A helical minibinder against a Streptomyces STAS domain protein

The binder covers a surface formed by two helices and their adjoining loops on a STAS domain-containing protein from Streptomyces. Leucine, isoleucine and valine side chains lie there among polar and charged groups, including several arginines. All structures and binding outcomes described here are computed predictions, not experimental measurements.

The target sequence is: MGSVPRPRTPGKDDHAGVPPQRSRGVLGDQYALENTWVIAAHGDIDMQNLGPLRMALEETAASHPVTVLDTSGVTFADSTFLNLLLRAHQSTSLRIAAPSEPVRRLLEITGADRVLSLYPSVAQAGRD

The starting binder sequence is: SIRELFLRRLENSYPEDEEDAWEVFGEFMREFREEDPSREEEIEALSMSAEIIAEYMRERRRQ

Structure prediction before any mutation:
């Protein structure tokens, strides 16, 4: 079994010296998977802590053709998060993986699940 | 305008929390879809509605 090559991307290498902090607690690990860049999100996401995640999505959109957003750890999300997803969708090929119950509820009630690309797992989002 | 229609819907419903506002959002989008919009039009309407709800909820928290 061959290992996944380690890409030389600005997102992963640029953030190697900046460890996760509580104020950046919604932005998790980032890594290459197949031909995509994966960004994990977790915790309670709101206007006050969204910034690092927004910046990661913007930076990845500038350097990778496909972004996978792993939302399995998101415990709370509101319309600010939805707006972020829709803006990212308009600017890049965004794949939303493993939506947690709060994320799934937000997307289903608003109907955004009809236009966003949802996958049941990160692995499936990476292979598509 | 689509913006004015959604703002009027939101003001008439006067939702008290985020989830109630999402229900208004969803009903508006279901009606919008009955007009058979393009995918681009649908995404724009979703984006506009999400921005409006975010602003609405910020304003209510200030009150």
């Amino acid at each position: 079994m061959g290992s996944v090559p380690r890409p030389r991307t600005p997102g992963k290498d640029d953030h190697a010296g900046v460890p996760p902090q509580r104020s950046r607690g919604v932005l998790g690990d980032q890594y290459a998977l197949e031909n995509t860049w994966v960004i994990a999100a977790h915790g309670d996401i709101d206007m006050q802590n969204l910034g690092p995640l927004r910046m990661a999505l913007e930076e990845t959109a500038a350097s990778h053709p496909v972004t996978v957003l792993d939302t399995s750890g998101v415990t709370f999300a509101d319309s600010t998060f939805l707006n972020l997803l829709l803006r990212a969708h308009q600017s890049t090929s965004l794949r939303i993986a493993a939506p947690s119950e709060p994320v799934r509820r937000l997307l289903e009630i608003t109907g955004a699940d009809r236009v966003l690309s949802l996958y049941p797992s990160v692995a499936q989002a990476g292979r598509d | 305008s689509i913006r004015e229609l959604f703002l009027r819907r939101l003001e008439n419903s006067y939702p008290e929390d985020e989830e109630d506002a999402w229900e208004v959002f969803g009903e508006f989008m279901r009606e919008f879809r009955e007009e058979d919009p393009s995918r681009e039009e649908e995404i724009e309407a979703l984006s506009m509605s999400a921005e409006i709800i975010a602003e609405y909820m910020r304003e209510r928290r200030r009150q």

The binder has 63 residues and meets the target with its second and third helices. All mutations are in the binder; residues numbered above 63 belong to the target, as does Met47. Each candidate is made from, and compared with, the best design so far, called the reference.

The first candidate has valine in place of Trp22 and aspartate in place of Arg39. On the second helix, Trp22 lies against Asp78, Leu106, Ile109 and Thr110 and hydrogen bonds to Ser79; on the third, Arg39 touches Val115 and bonds to its backbone. Predicted affinity increases, and this becomes the reference. Val22 keeps only Leu106 and Ile109, Asp39 makes no lasting contact, and Glu19 loses its salt bridge to Arg105. However, Glu42 now pairs with Arg114, and Arg33 and Leu46 reach Thr110, so the smaller side chains may let the helices settle differently.

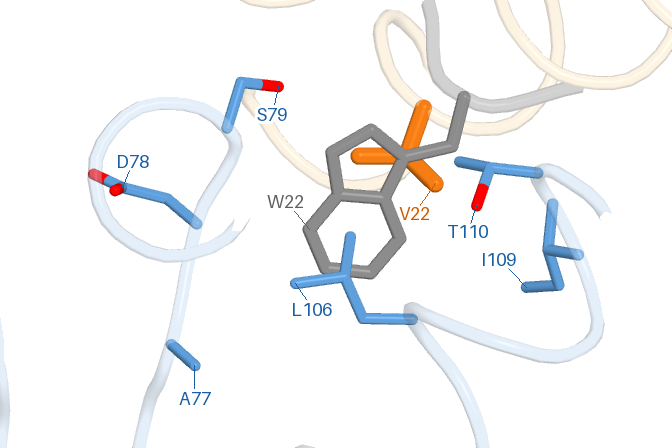
Valine in place of Trp22 near Leu106 and Ile109, with the old side chain gray, the new one orange and target residues blue. Only one of the repeated predictions is pictured each time, with dashes for its possible hydrogen bonds; the discussion ignores those that don't recur across predictions.

Next come serine in place of Glu18, arginine in place of Met29 and valine in place of Ile53. Glu18 hydrogen bonds to Ser79 beside the like-charged Asp78, Met29 grazes Thr110, and Ile53 rests on Ser79. The set is predicted to be tolerated, and the reference stands. Ser18 bonds to Asp78 instead of Ser79, so relief of repulsion may offset the lost bonds.

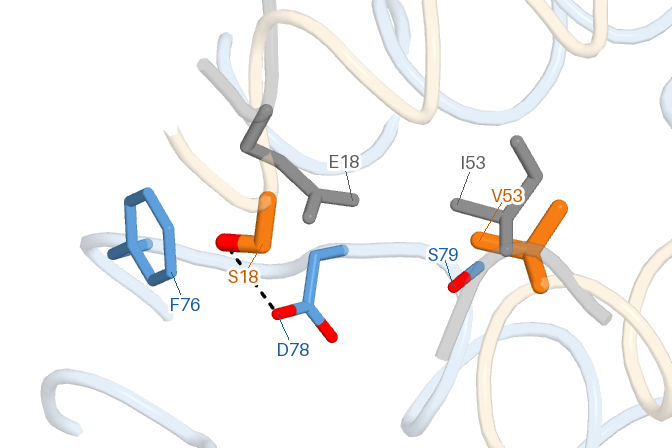
Serine in place of Glu18 and valine in place of Ile53, near Asp78 and Ser79.

On the third helix, a candidate puts valine in place of both Ile43 and Ile53, and aspartate in place of Glu44. Ile43 touches Gln90 and Val115, Ile53 touches Ser79, and Glu44 has no regular partner. The combination is predicted to be advantageous, and all three are carried forward. Val43 adds His89 and Asp44 hydrogen bonds to Gln90, suggesting that shorter side chains fit this end of the target helix.

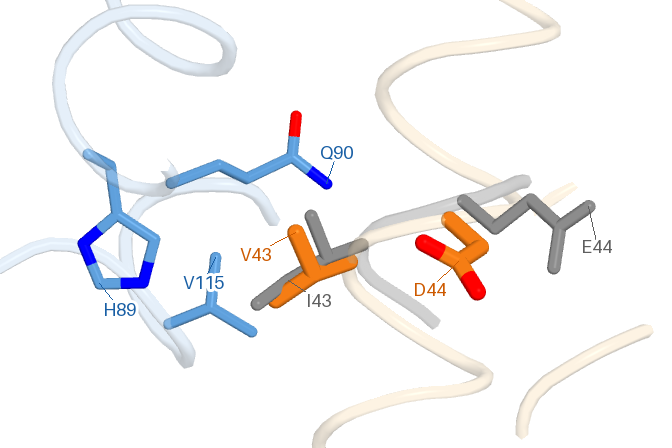
Valine in place of Ile43 and aspartate in place of Glu44, near His89, Gln90 and Val115.

Leucine in place of both Glu42 and Ala54 accompanies proline in place of Arg58. Glu42 meets Arg114 and Val115, the Ala54 backbone bonds to Ser79, and Arg58 touches the target's Met47. Predicted affinity decreases. Leu54 reaches the target's Met47, Ser79 and Thr80, but the Arg114 salt bridge and packing at positions 43, 46 and 50 are partly or wholly lost. Proline, which lacks a backbone NH, may distort the helix.

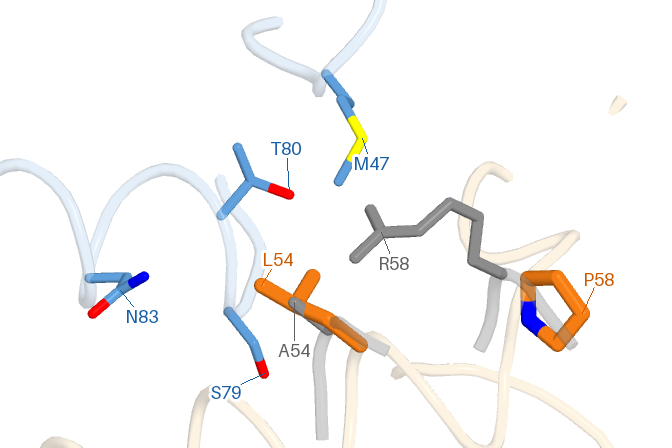
Leucine in place of Ala54 and proline in place of Arg58, near the target's Met47, Ser79 and Thr80.

Another candidate has aspartate in place of Glu19, methionine in place of Arg30 and valine in place of Leu46. The first two only brush the target, whereas Leu46 sits among Leu86, Thr110, Ala112 and Val115. The set is predicted to be severely damaging. Val46 reaches only Leu86 and Ala112, positions 19 and 30 disengage, and Asp44 loses Gln90. Valine is plausibly too short for this largely nonpolar patch.

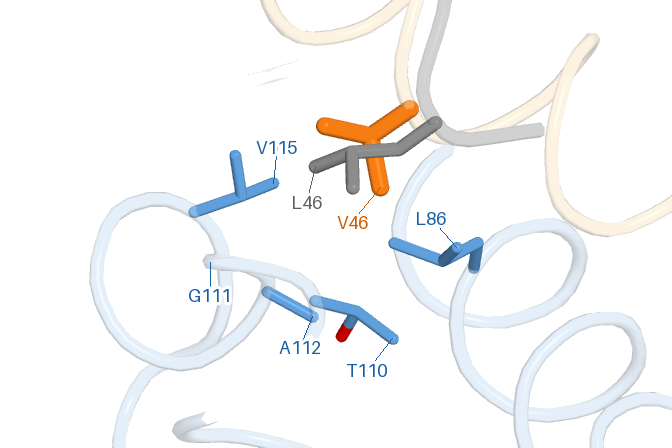
Valine in place of Leu46, near Leu86, Thr110, Ala112 and Val115.

Arginine in place of Glu11, outside the interface on the first helix, is paired with isoleucine in place of Glu42, the partner of Arg114 and Val115. Predicted affinity is essentially unchanged. Ile42 forfeits the salt bridge and only skims Val115, while Arg33 bonds to the Gly111 backbone. That salt bridge appears dispensable.

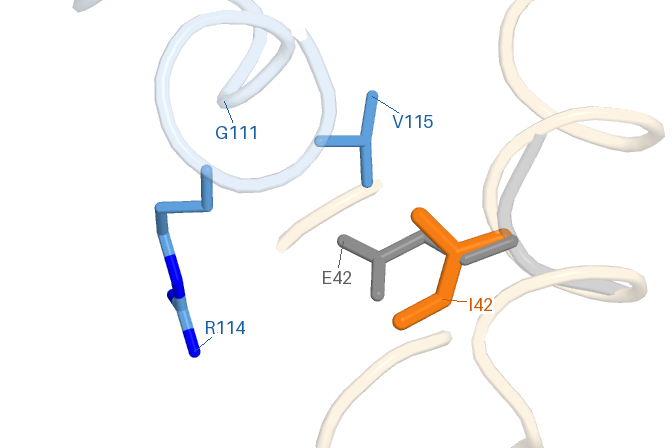
Isoleucine in place of Glu42, near Arg114 and Val115.

The second helix then takes glutamine in place of Glu23, which grazes Arg105 and Ile109, and tryptophan in place of Arg33, which lies against the like-charged Arg114. The pair is predicted to be harmless but is not kept. Gln23 rests on Ile109 and Trp33 on Gly111 and Arg114, gains perhaps balanced by Leu46 leaving Thr110.

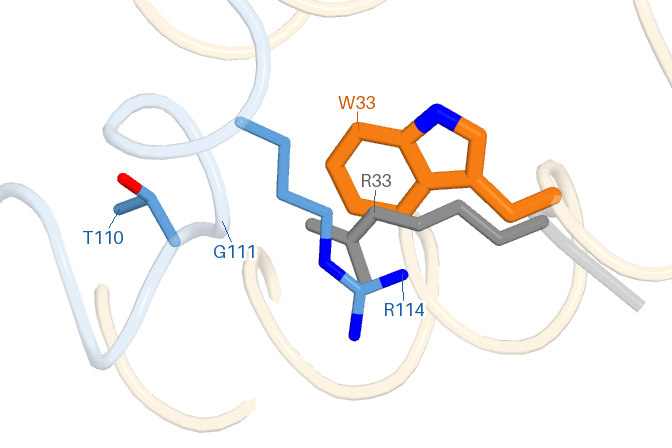
Tryptophan in place of Arg33, near Gly111 and Arg114.

The following candidate has leucine in place of Val22, isoleucine in place of both Phe25 and Ser47, and serine in place of Ala50. Val22 touches Leu106 and Ile109, Phe25 touches Leu82 and Thr110, Ala50 touches Leu82 and Asn83, and Ser47 scarcely reaches the target. The set is predicted to be helpful and becomes the reference. Ile47 lies across Leu86, Arg87 and Gln90, and both its backbone and Ser50 hydrogen bond to Asn83. Leu22 meets Ser79, Leu106 and Thr110, while Ile25 keeps only Thr110. Fuller coverage around Asn83 and Leu86 is a likely reason, though no mutation is tested alone.

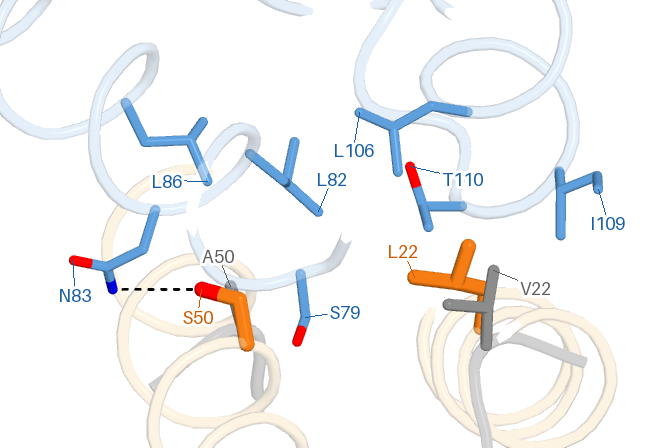
Serine in place of Ala50 and leucine in place of Val22, near Asn83, Leu106 and Thr110.

Threonine in place of Glu18 and aspartate in place of Glu42 alter the partners of Ser79 and Arg114, respectively. Predicted affinity holds steady, and the reference remains. Thr18 lies against Phe76 and Asp78, and Asp42 keeps only Val115. New packing may compensate for the lost polar contacts, or those contacts may contribute little.

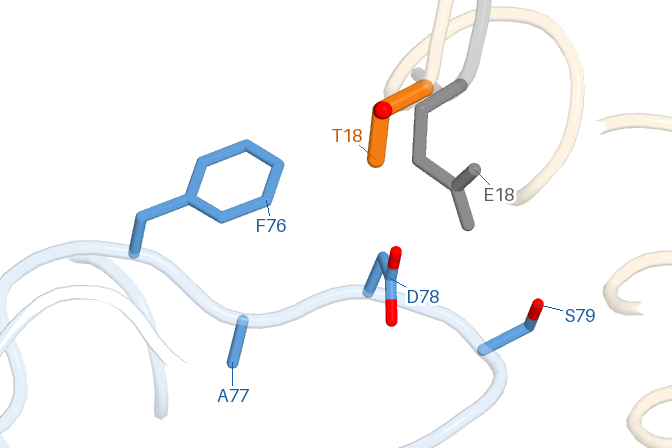
Threonine in place of Glu18, near Phe76, Asp78 and Ser79.

Aspartate in place of Glu42 recurs with glutamine in place of Glu18, phenylalanine in place of Ile47 and lysine in place of Ala54. In the reference, Glu42 pairs with Arg114, Glu18 and Ala54 bond to Ser79, and Ile47 spans Leu86, Arg87 and Gln90. Predicted affinity decreases sharply. Lys54 pairs with Asp78, but those Ser79 bonds vanish, Asp42 disengages, Phe47 loses Leu86 and Gln90, and Glu51 parts from Arg87. Since positions 18 and 42 accept changes in other candidates, bulk at 47 or 54 is the likelier cause.

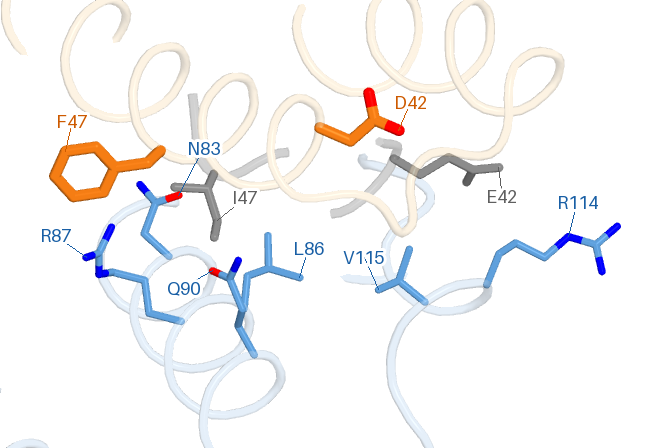
Phenylalanine in place of Ile47 and aspartate in place of Glu42, near Asn83, Arg87 and Arg114.

Threonine in place of Ser50, which contacts Leu82 and Asn83, comes with tyrosine in place of Val53, which rests on Ser79. The pair is predicted to be tolerated, without displacing the reference. Thr50 preserves the Asn83 hydrogen bond, and Tyr53 hardly meets Ser79. A new bond from Glu51 to Asn83 may help offset backbone bonds lost at positions 47 and 54.

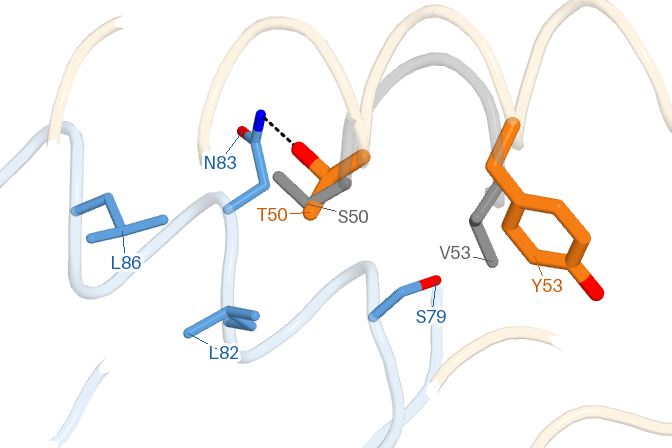
Threonine in place of Ser50 and tyrosine in place of Val53, near Ser79, Leu82 and Asn83.

Valine in place of Leu22 is combined with threonine in place of Val43. Leu22 contacts Ser79, Leu106 and Thr110, and Val43 contacts His89, Gln90 and Val115. Predicted affinity stays level. Val22 retains only Leu106 and Thr43 only Gln90, while Leu46 regains Thr110. This suggests that leucine at 22 is not essential to the earlier gain.

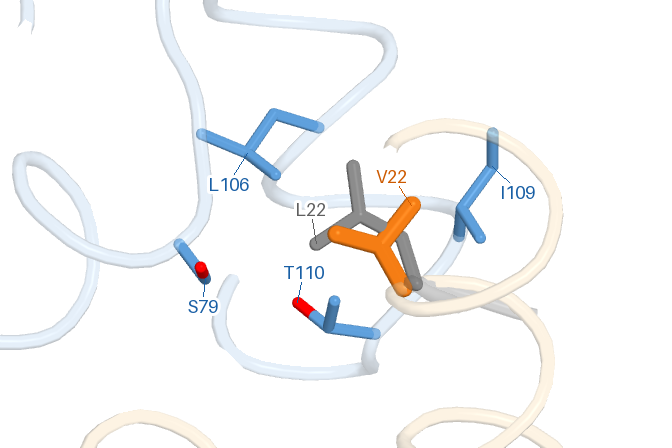
Valine in place of Leu22, near Ser79, Leu106 and Thr110.

A further candidate has aspartate in place of Arg33, tyrosine in place of Glu42, histidine in place of Asp44 and tryptophan in place of Glu51. The old residues bond to Gly111, Arg114, Gln90 and Arg87, respectively. The set is predicted to be harmless but is not adopted. Asp33 takes over the Arg114 salt bridge, Tyr42 the Gly111 backbone bond and His44 the Gln90 bond, while Trp51 merely brushes Asn83. Positions 33 and 42 seem able to exchange roles.

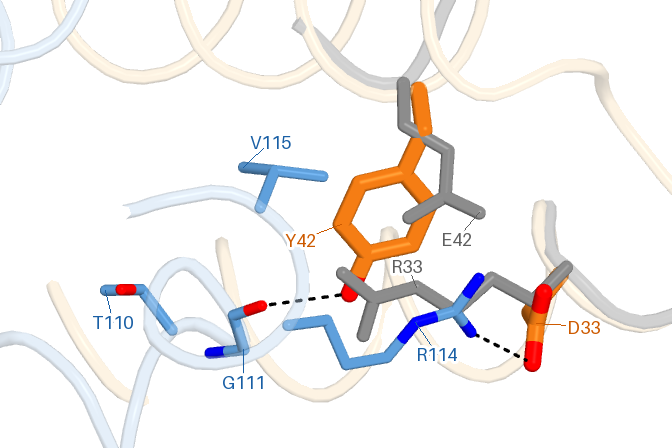
Tyrosine in place of Glu42 and aspartate in place of Arg33, near Gly111 and Arg114.

Aspartate in place of Glu18 joins tyrosine in place of Gly26 and valine in place of Asp39. Glu18 bonds to Ser79, Gly26 lightly touches Ile109 and Thr110, and Asp39 grazes Val115. The combination is predicted to be very harmful. Asp18 and Val39 behave much like their predecessors. Tyr26 reaches Thr110, Gly111 and Arg114, but Leu22, Ile25 and Arg33 each lose an interaction, as though the ring wedges the second helix away.

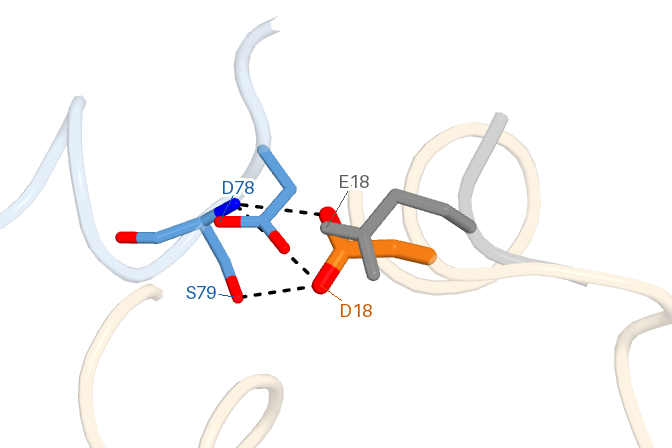
Aspartate in place of Glu18, near Asp78 and Ser79.

Next are histidine in place of Arg30, alanine in place of Val43 and serine in place of Glu51. Arg30 skims Ile109, Val43 touches His89, Gln90 and Val115, and Glu51 pairs with Arg87. Predicted affinity is about the same, and the reference stands. All three new residues make faint contact at most, so the old interactions are probably of modest value.

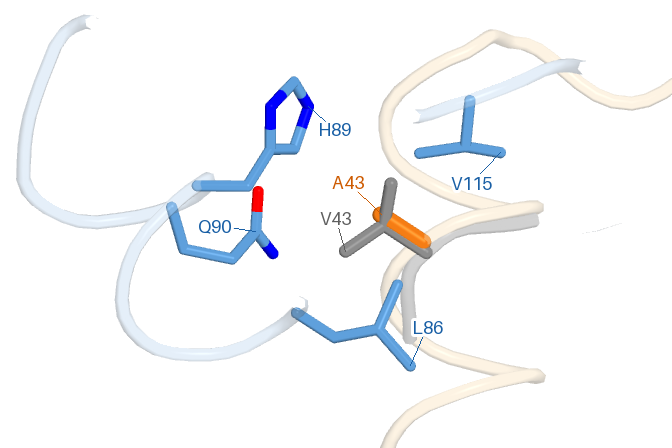
Alanine in place of Val43, near His89, Gln90 and Val115.

Leucine in place of Glu19, which now rests on Ile109, accompanies tryptophan in place of Gly26, which grazes Ile109 and Thr110. Predicted affinity decreases greatly. Leu19 meets Leu106 and Trp26 meets Thr110, contacts that do not explain the decline. Crowding at position 26 is again a possibility.

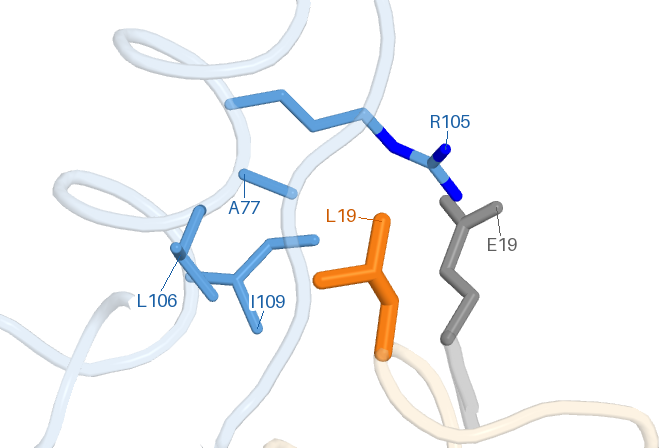
Leucine in place of Glu19, near Arg105, Leu106 and Ile109.

Leucine in place of Gly26, beside Ile109 and Thr110, is paired with glutamine in place of Ile47, which covers Leu86, Arg87 and Gln90. The pair is predicted to be highly damaging. The binder cannot be placed reliably, so no new contacts can be described. Either added bulk at 26 or lost nonpolar packing at 47 could be responsible.

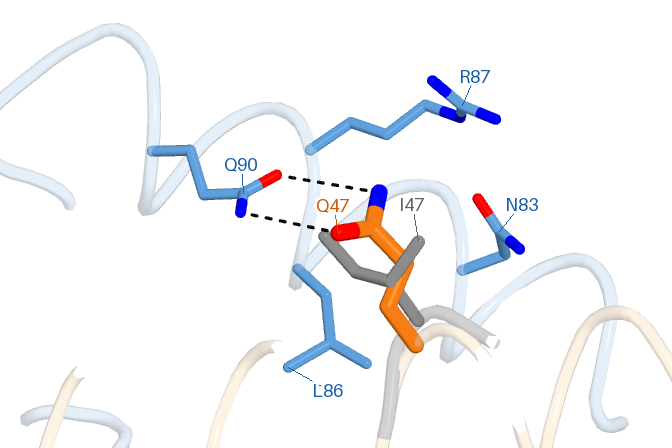
Glutamine in place of Ile47, with Leu86, Arg87 and Gln90.

Another candidate has methionine in place of Leu46, which touches Leu86 and Ala112, and tyrosine in place of Glu51, the partner of Arg87. These mutations are predicted to be tolerated and are not kept. Met46 retains both contacts and adds Thr110, while Tyr51 only brushes Asn83. Methionine apparently supplies the nonpolar reach that valine lacks.

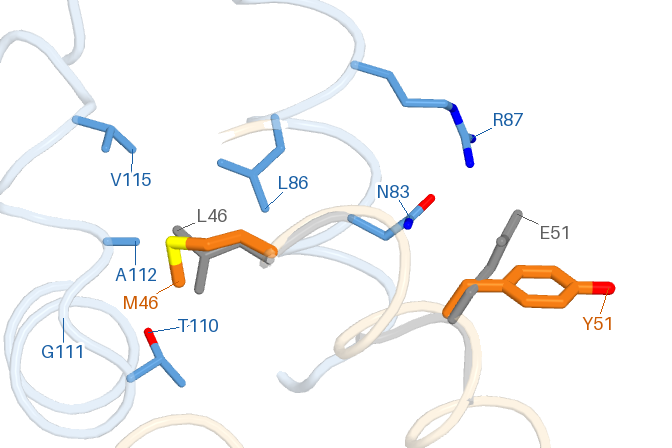
Methionine in place of Leu46 and tyrosine in place of Glu51, near Leu86, Arg87 and Ala112.

Arginine in place of Glu23 comes with alanine in place of both Arg58 and Arg62, and leucine in place of Arg60. Glu23 lies on Ile109, Arg58 grazes the target's Met47, and the other two have no stable contact. Predicted affinity is effectively unchanged. Arg23 keeps Ile109 despite the nearby positive charge of Arg105, and the other positions stay peripheral, which probably explains their small influence.

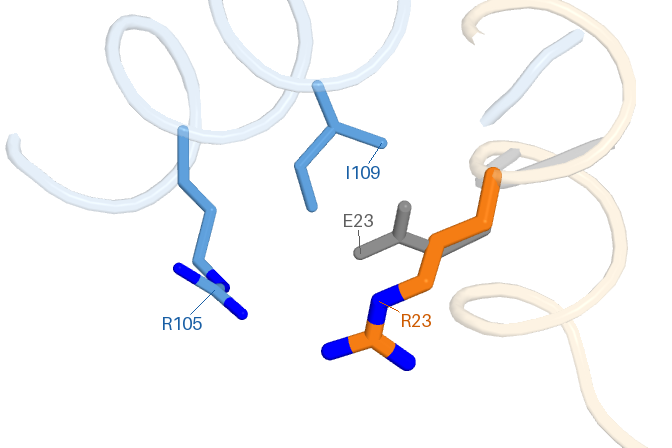
Arginine in place of Glu23, near Arg105 and Ile109.

The best design is the eighth candidate, which differs from the start by Leu22, Ile25, Asp39, Val43, Asp44, Ile47, Ser50 and Val53. Its interface is modelled with confidence, and it is predicted to bind far better than the starting design.

Its sequence is: SIRELFLRRLENSYPEDEEDALEVIGEFMREFREEDPSDEEEVDALIMSSEIVAEYMRERRRQ

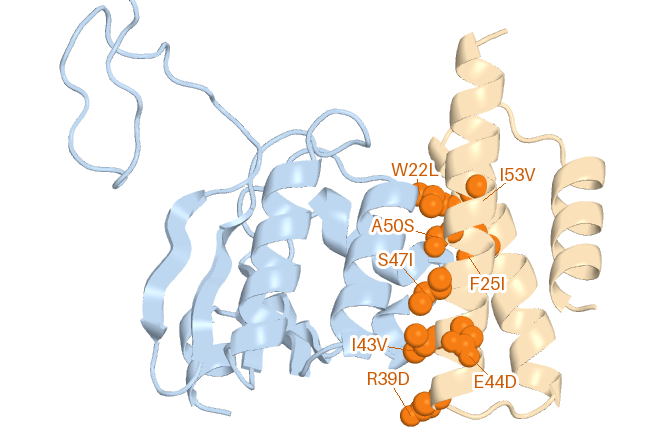
The final complex, with the target pale blue, the binder pale orange and side chains that differ from the start as orange spheres.

The predictions favor medium-sized nonpolar side chains around the target's Leu86: leucine or methionine at binder position 46 and isoleucine at 47. Alongside them, they favor a small hydroxyl residue at 50 for Asn83 and a hydrogen bonding partner at 44 for Gln90. On the second helix, they favor leucine or valine at 22 against Leu106, and glycine at 26 opposite Ile109 and Thr110. Binder positions 18, 33, 42, 43 and 51 accept varied chemistry, and no single salt bridge appears essential. Because mutations come in groups, the cautions are inferences, but the predictions argue against bulk at 26 or 54, a short side chain at 46, an aromatic or long polar residue at 47, and proline within the third helix.